# Fitting a nanobody loop to a YgjP-like metallopeptidase

How can one loop satisfy charged side chains, exposed backbone and hydrophobic surface all at once? That was the problem at this site on the YgjP-like metallopeptidase domain-containing protein of Clostridioides difficile. All structures and binding effects here are computed estimates that would need testing at the bench.

Target sequence: MKDILKKWYKSESEKIVIEKLQKLKNKSEIMNSLTPACIKVKEQNKRWGSCTSKGNIYINSKISMTRPKSIEYILVHEFSHLVHMNHSKEFYKFVGRIMPSYKEEEVWLKNNSYKLKL

Starting nanobody, numbered sequentially rather than by an antibody scheme: QVQLVESGGGSVQAGGSLRLSCAASGSVSSLGGMGWFRQAPGKEREGVAALRTSDGSTYYANSVKGRFTVSLDNAKNTVYLQMNSLKPEDTALYYCAAIRVRLKRPTLNPPYPYWGQGTQVTVSA

Folding the sequences together gives this model.
């Protein structure tokens, strides 16, 4: 029973990621130009997403539980790690080139998803 | 991490040729794209050429099409910019830049994070 529900949530989150990512690529040439090694949805306890140094992006299966604008920011955040691995000034400048409103979403996520971080 | 060192700059008469080199430290196979930029005195830096490392495909700014060729030597971890039929307006400091992420196409669109120090090219009338 629980395994069936977890598989269903993962499948729904994968659909959301595909749809949101395509919309991001349509409106951002920077996003459209970047190709990760892989994008996978998985259950995570502490983070909304992650990006490895090899370009593997993992998105939390719980992203269906947050608002669309925050899903957008999570994706932009992880794609920006393909270029800037650390949360440097350069990283956030890169994020801001793609999504100028990103600070609003940082605040919203901090206030509304206290268990999960970026 | 990626370090880039340009060489091959110099002075040449109009109509002449120069070949710039950009030696990359680290793994060139982890680079997704490489590009050449230039900045003339008093002007903004502009893109010149791009190369996508996955398939060797290229892009050129209109001002250099047919005159400049970018290429990659995997064995030497070196990218070249062959500049033919040089004009005085090609006078600039030339920079090599690189990005590690795979690119959908040869492009200079995303801000590139790795840069060389530049090599001067001067073309006399």
């Amino acid at each position: 029973m629980k395994d069936i529900l977890k598989k269903w949530y993962k499948s729904e989150s994968e659909k959301i990621v595909i749809e949101k990512l395509q919309k991001l690529k349509n409106k951002s040439e920077i996003m459209n130009s970047l190709t990760p090694a892989c994008i996978k949805v998985k259950e995570q306890n502490k983070r909304w997403g992650s990006c490895t140094s090899k370009g593997n992006i993992y998105i939390n299966s719980k992203i269906s539980m947050t608002r669309p604008k925050s899903i957008e920011y999570i994706l932009v955040h992880e794609f920006s790690h393909l270029v800037h691995m650390n949360h440097s000034k350069e990283f956030y400048k890169f994020v801001g080139r793609i999504m100028p409103s990103y600070k609003e979403e940082e605040v919203w996520l901090k206030n509304n998803s206290y268990k999960l971080k970026l | 991490q990626v370090q880039l060192v340009e060489s091959g700059g110099g002075s040449v008469q109009a109509g002449g040729s120069l070949r710039l080199s950009c030696a990359a430290s680290g793994s060139v196979s982890s680079l997704g794209g490489m590009g050449w930029f230039r900045q003339a005195p008093g002007k903004e830096r502009e893109g010149v050429a791009a190369l996508r490392t996955s398939d060797g495909s290229t892009y050129y700014a209109n001002s250099v099409k047919g005159r400049f060729t970018v290429s990659l030597d995997n064995a030497k971890n070196t990218v070249y910019l062959q500049m033919n039929s040089l004009k005085p307006e090609d006078t600039a400091l030339y920079y090599c830049a690189a990005i590690r992420v795979r690119l959908k196409r040869p492009t200079l669109n995303p801000p590139y994070p790795y840069w060389g120090q530049g090599t001067q090219v001067t073309v006399s009338a």

The binder's CDR3 made the initial contacts. Its R102 and K104 formed backbone hydrogen bonds with target T35 and S33, while V101, P111 and P113 covered hydrophobic residues. Each step below altered the reference, meaning the best design so far. Substitutions always refer to the binder.

## CDR3 along target residues 29 to 35

Carrying T107V, the binder was predicted to attach far less firmly than the starting design. T107 had only grazed target S33, and the variant could not be placed reliably. Valine keeps threonine's branching but lacks its hydroxyl, which may have supported the loop's shape.

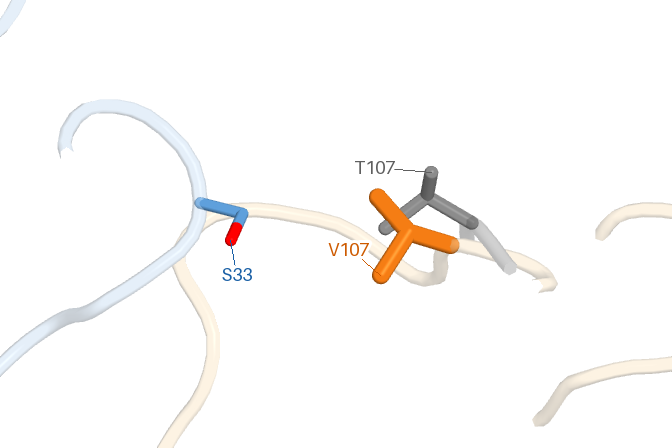
T107V near target S33, with the old side chain in gray, the new one in orange and target residues in blue. The close-ups each come from a single predicted structure, whose polar contacts are dashed; some don't hold up in repeat predictions, and the text doesn't count them.

With R105F, the binder outperformed the reference in predicted binding and took its place. Arginine had formed a salt bridge with target E29, whereas phenylalanine lay against target N32 and S33. Binder P110 also lost touch with S33. A flat ring covering the helix may have been worth more than an exposed ion pair competing with water.

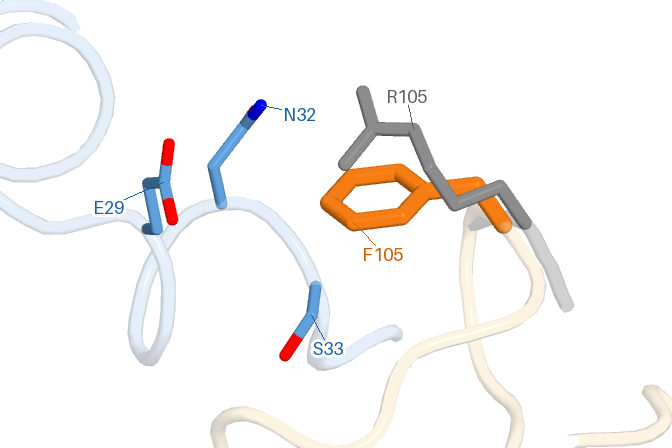
R105F with target E29, N32 and S33.

Predicted affinity fell sharply with L103I. Leucine had only brushed target S33, L34 and T35, yet its isomer left no dependable bound structure. Branching closer to the backbone may have disturbed the hydrogen-bonding residues on either side.

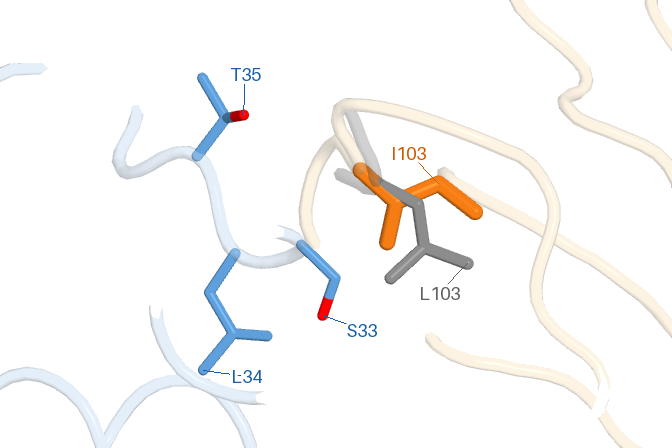
L103I with target S33, L34 and T35.

The L103K variant was also a much weaker binder in the model. A flexible, charged chain replaced leucine's light hydrophobic contact, and the binding position became uncertain.

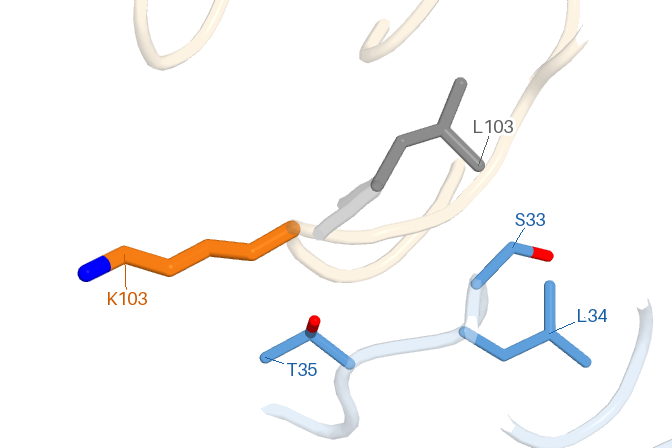
L103K laid onto the earlier design's pose, beside target S33, L34 and T35.

With N109S, the nanobody was expected to hold on more firmly, and it became the reference. Both asparagine and serine touched target E29 and hydrogen-bonded to it, so the contacts did not explain the gain. Perhaps the shorter side chain made that bond with less strain.

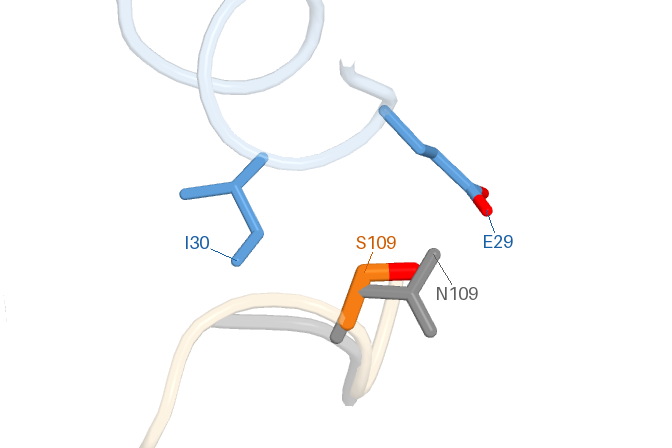
N109S with target E29 and I30.

Together, R102Q, K104Y and S109F left predicted binding far below the reference. The original residues had hydrogen-bonded to target T35, S33, N32 and E29, and the variant had no trustworthy placement. Phenylalanine could not supply serine's hydroxyl, but no single substitution could be blamed.

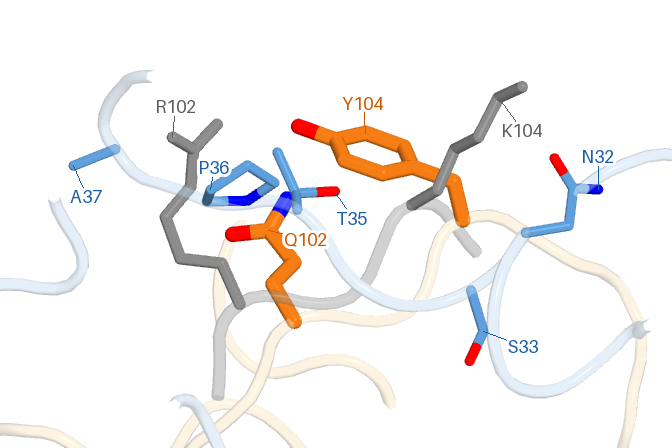
K104Y and R102Q laid onto the earlier design's pose, near target N32, S33 and T35.

## CDR2

Predicted affinity stayed about the same with S54G, and the reference was kept. Neither serine nor glycine made steady contact with the target, consistent with a position outside the interface.

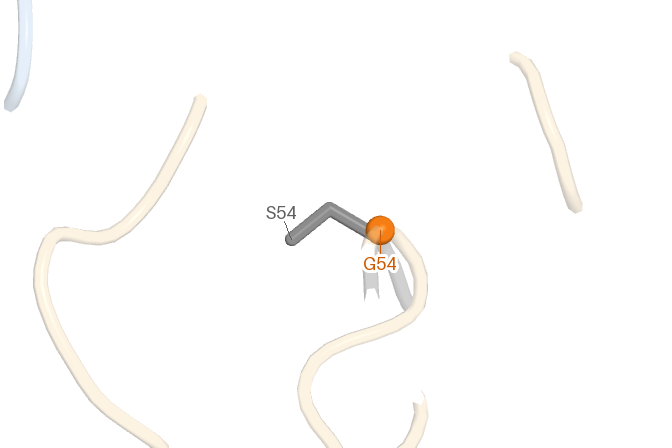
S54G, with no target residue close enough to be drawn.

## The middle of CDR3

The L103Y variant was computed to be a far weaker binder. Leucine now rested against target S33, while tyrosine gave no reliable complex. The larger ring apparently did not suit this spot.

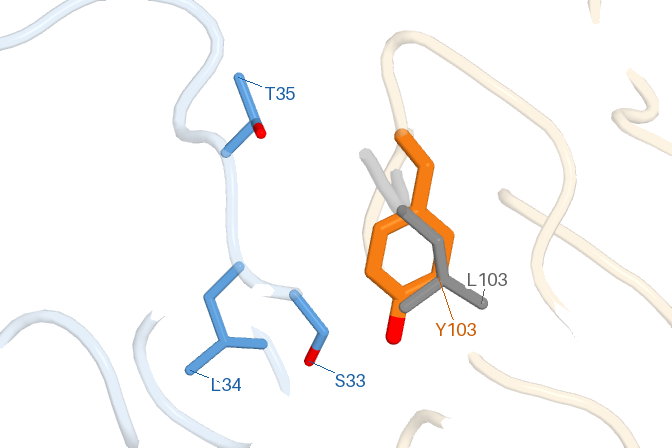
L103Y with target S33, L34 and T35.

Carrying F105T, the binder was predicted to attach much more loosely. Phenylalanine had spanned target E29, N32 and S33, a surface probably too broad for threonine, and the model could not settle on a bound arrangement.

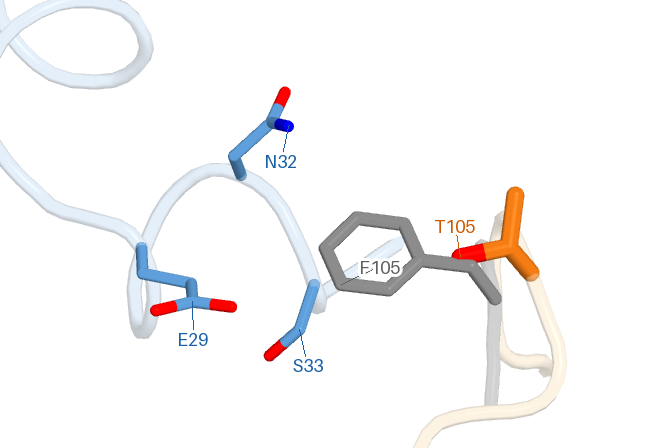
F105T with target E29, N32 and S33.

With T107S, the design fell far short of the reference in modelled binding. Threonine had lightly touched target E29 and S33, and serine still grazed S33. So small a contact change hardly explained the loss. Since valine had fared badly too, the loop may need both threonine's hydroxyl and its methyl group.

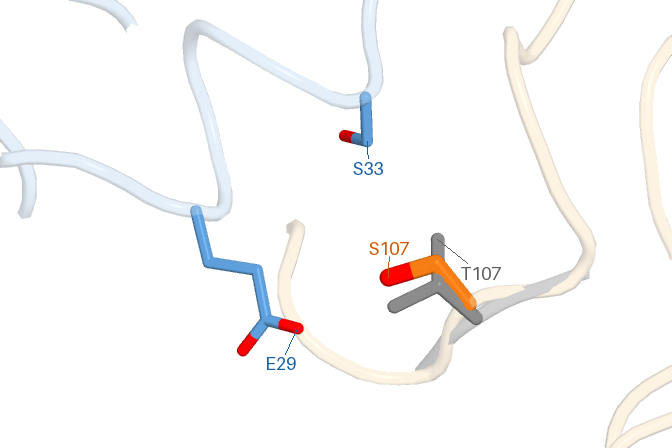
T107S with target E29 and S33.

Expected affinity dropped steeply with R102K, F105S and P113N combined. The replaced residues had met target T35, the helix around S33, and V83, respectively, and the variant's position was unresolved. Lysine preserved the charge, but the other substitutions removed a ring each, leaving several possible causes.

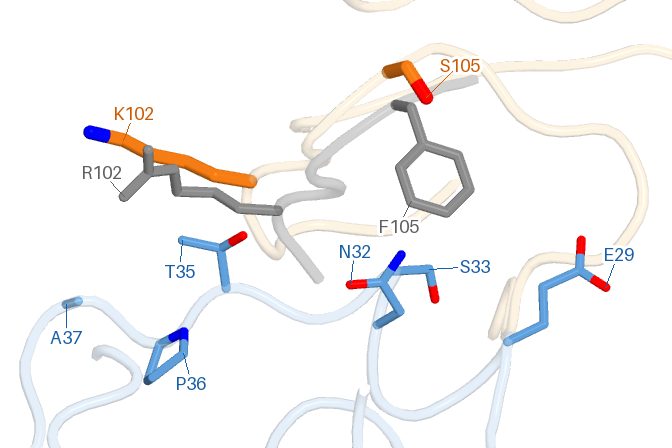
R102K and F105S near target E29, N32, S33 and T35.

The L103A variant was a much weaker predicted binder. Trimming the leucine that touched target S33 left no convincing complex. Smaller, larger, charged and differently branched replacements had all lost, suggesting that leucine's particular shape mattered.

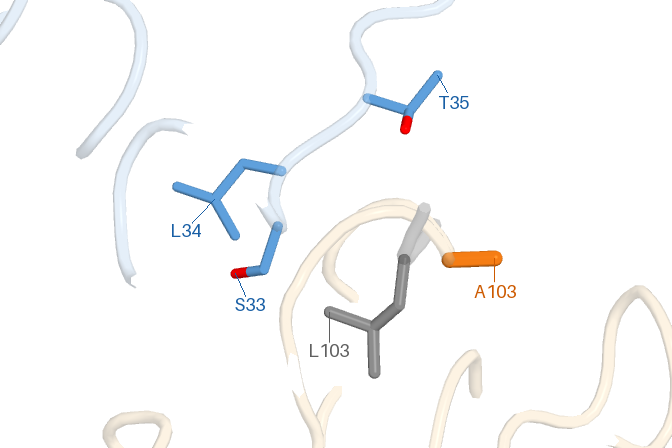
L103A laid onto the earlier design's pose, beside target S33, L34 and T35.

## CDR3 between the helix and the hydrophobic patch

Carrying T107N, S109L and P111F, the binder was expected to attach less firmly. N107 hydrogen-bonded to target S33, and F111 reached target I30 as well as the F94 that proline had touched. L109 stayed against target E29 but lacked serine's hydrogen bond.

Nearby, binder K104 settled against target N32, and P110 exchanged its F94 contact for a backbone hydrogen bond with target R97. Binder V101 left target L34. The new contacts evidently did not offset the costs, though the individual effects could not be separated.

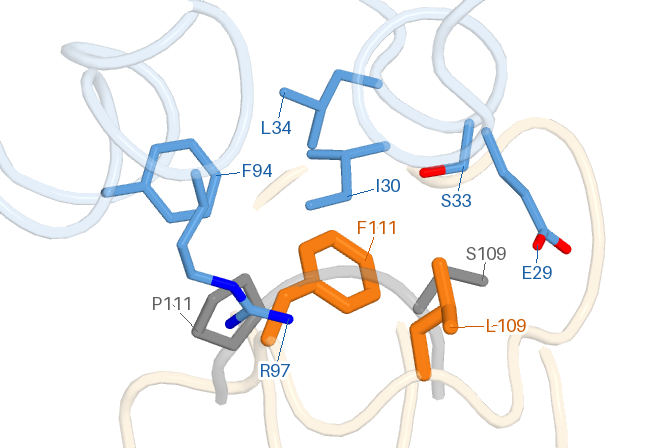
P111F and S109L with target E29, I30, F94 and R97.

With I99T, F105R and S109A, the design badly underperformed the reference in predicted binding. Isoleucine had touched target V83, phenylalanine had covered the helix, and serine had bonded to target E29. The variant could not be positioned with confidence. It restored the less favored arginine at 105, but the other substitutions may also have contributed.

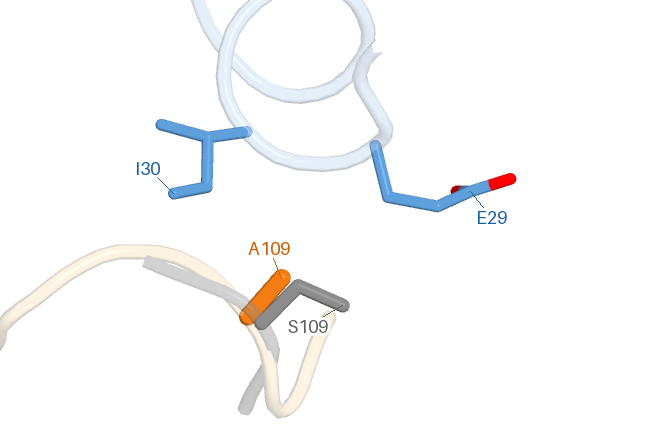
S109A with target E29 and I30.

Computed affinity declined heavily with S109G. Serine's hydroxyl had engaged target E29, and glycine produced no credible bound structure. Losing that bond, loosening the backbone, or both could have been responsible.

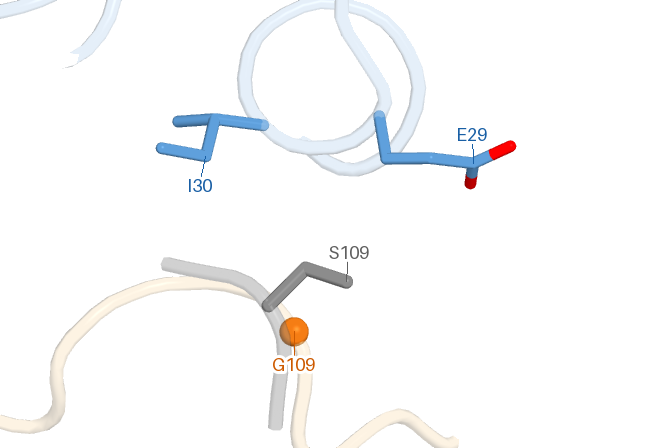
S109G with target E29 and I30.

The V101P variant was a far weaker binder by prediction. Proline kept valine's contacts with target L34, L82 and V83, although binder P110 lost target F94. Those contacts explained little. Proline's constrained backbone may have bent the loop unfavorably.

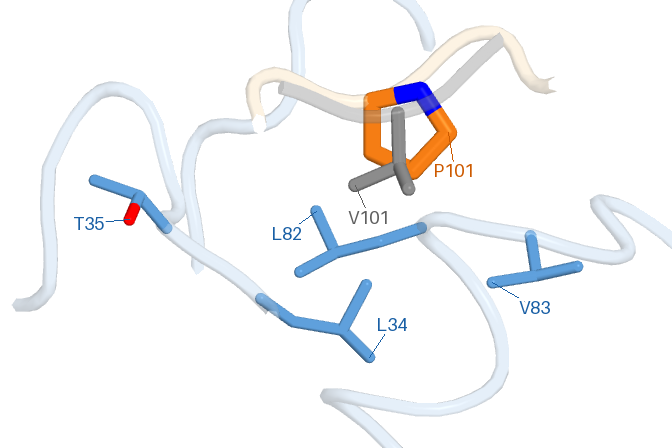
V101P with target L34, L82 and V83.

With F105S alone, the nanobody was predicted to grip less firmly. Serine made no lasting target contact where phenylalanine had covered E29, N32 and S33. Binder P110 shifted from target F94 to S33 and L34, and V101 lost L34. This supported the idea that the ring's broad surface was useful.

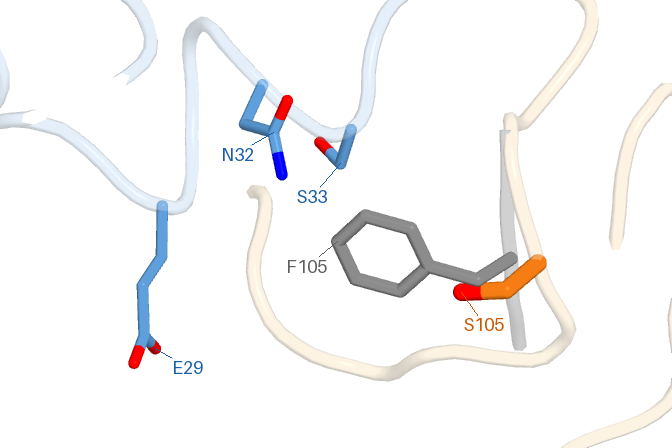
F105S with target E29, N32 and S33.

Combining G33A, P110K and P111V gave better predicted binding than the reference, and all three were kept. Both prolines had touched target F94. Now K110 formed a salt bridge with target E29, lay against I30 and made a backbone hydrogen bond with R97, while V111 met target I30 and L34. Binder position 33, in CDR1, had no steady contact before or after.

The rest of the loop adjusted. L103 gained contact with target L34, L108 with E29, and F105 made a backbone hydrogen bond with S33. Meanwhile, I99 left target V83, V101 left L34, and K104 lost its hydrogen bond to N32. Lysine plausibly suited this spot by pairing a charged tip with a hydrocarbon stem, but the gain belonged to the substitutions as a group.

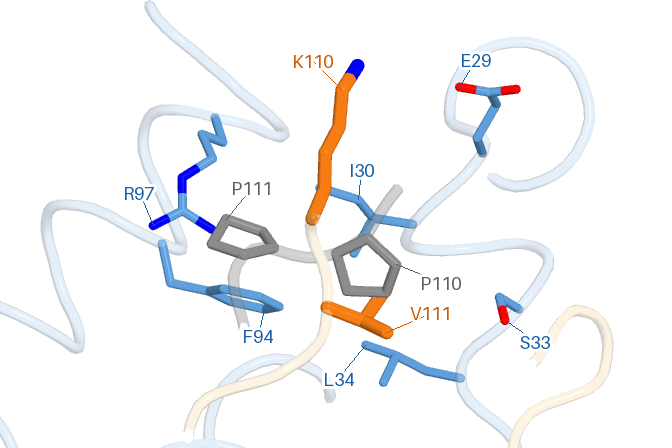
P110K and P111V with target E29, I30, L34 and R97.

## The whole interface

The best design carried G33A, R105F, N109S, P110K and P111V. It was predicted to bind far better than the start, with a confidently modelled interface.

Final sequence: QVQLVESGGGSVQAGGSLRLSCAASGSVSSLGAMGWFRQAPGKEREGVAALRTSDGSTYYANSVKGRFTVSLDNAKNTVYLQMNSLKPEDTALYYCAAIRVRLKFPTLSKVYPYWGQGTQVTVSA

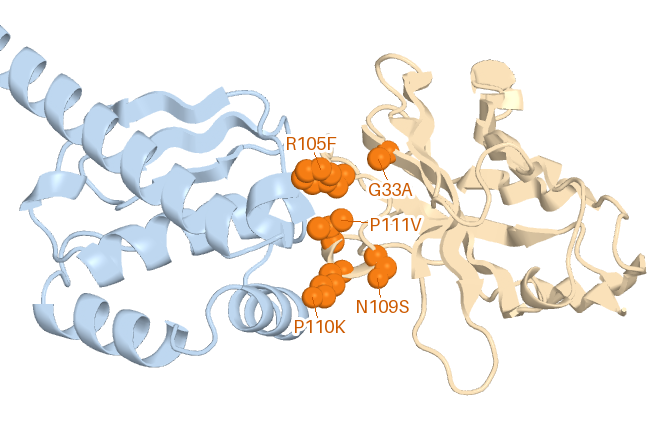
The final complex, with the target pale blue, the binder pale orange and side chains differing from the start as orange spheres.

For this target, the predictions favor a CDR3 that pairs its backbone with target S33 and T35 through R102 and K104, with an aromatic ring at 105 covering target N32 and S33. They favor aliphatic side chains around that core: V101 on target L82, L103 on L34, L108 on E29 and I30, V111 on I30 and L34, and P113 on V83. A positive charge at 110 appears to suit target E29, although it was never tested alone. Serine was preferred at 109, though it was not among the final design's main contacts.

The predictions argue against proline at 101, glycine at 109 and small polar residues at 105. They also favor leaving L103 and T107 alone, since even conservative substitutions at these lightly contacting positions brought large computed losses.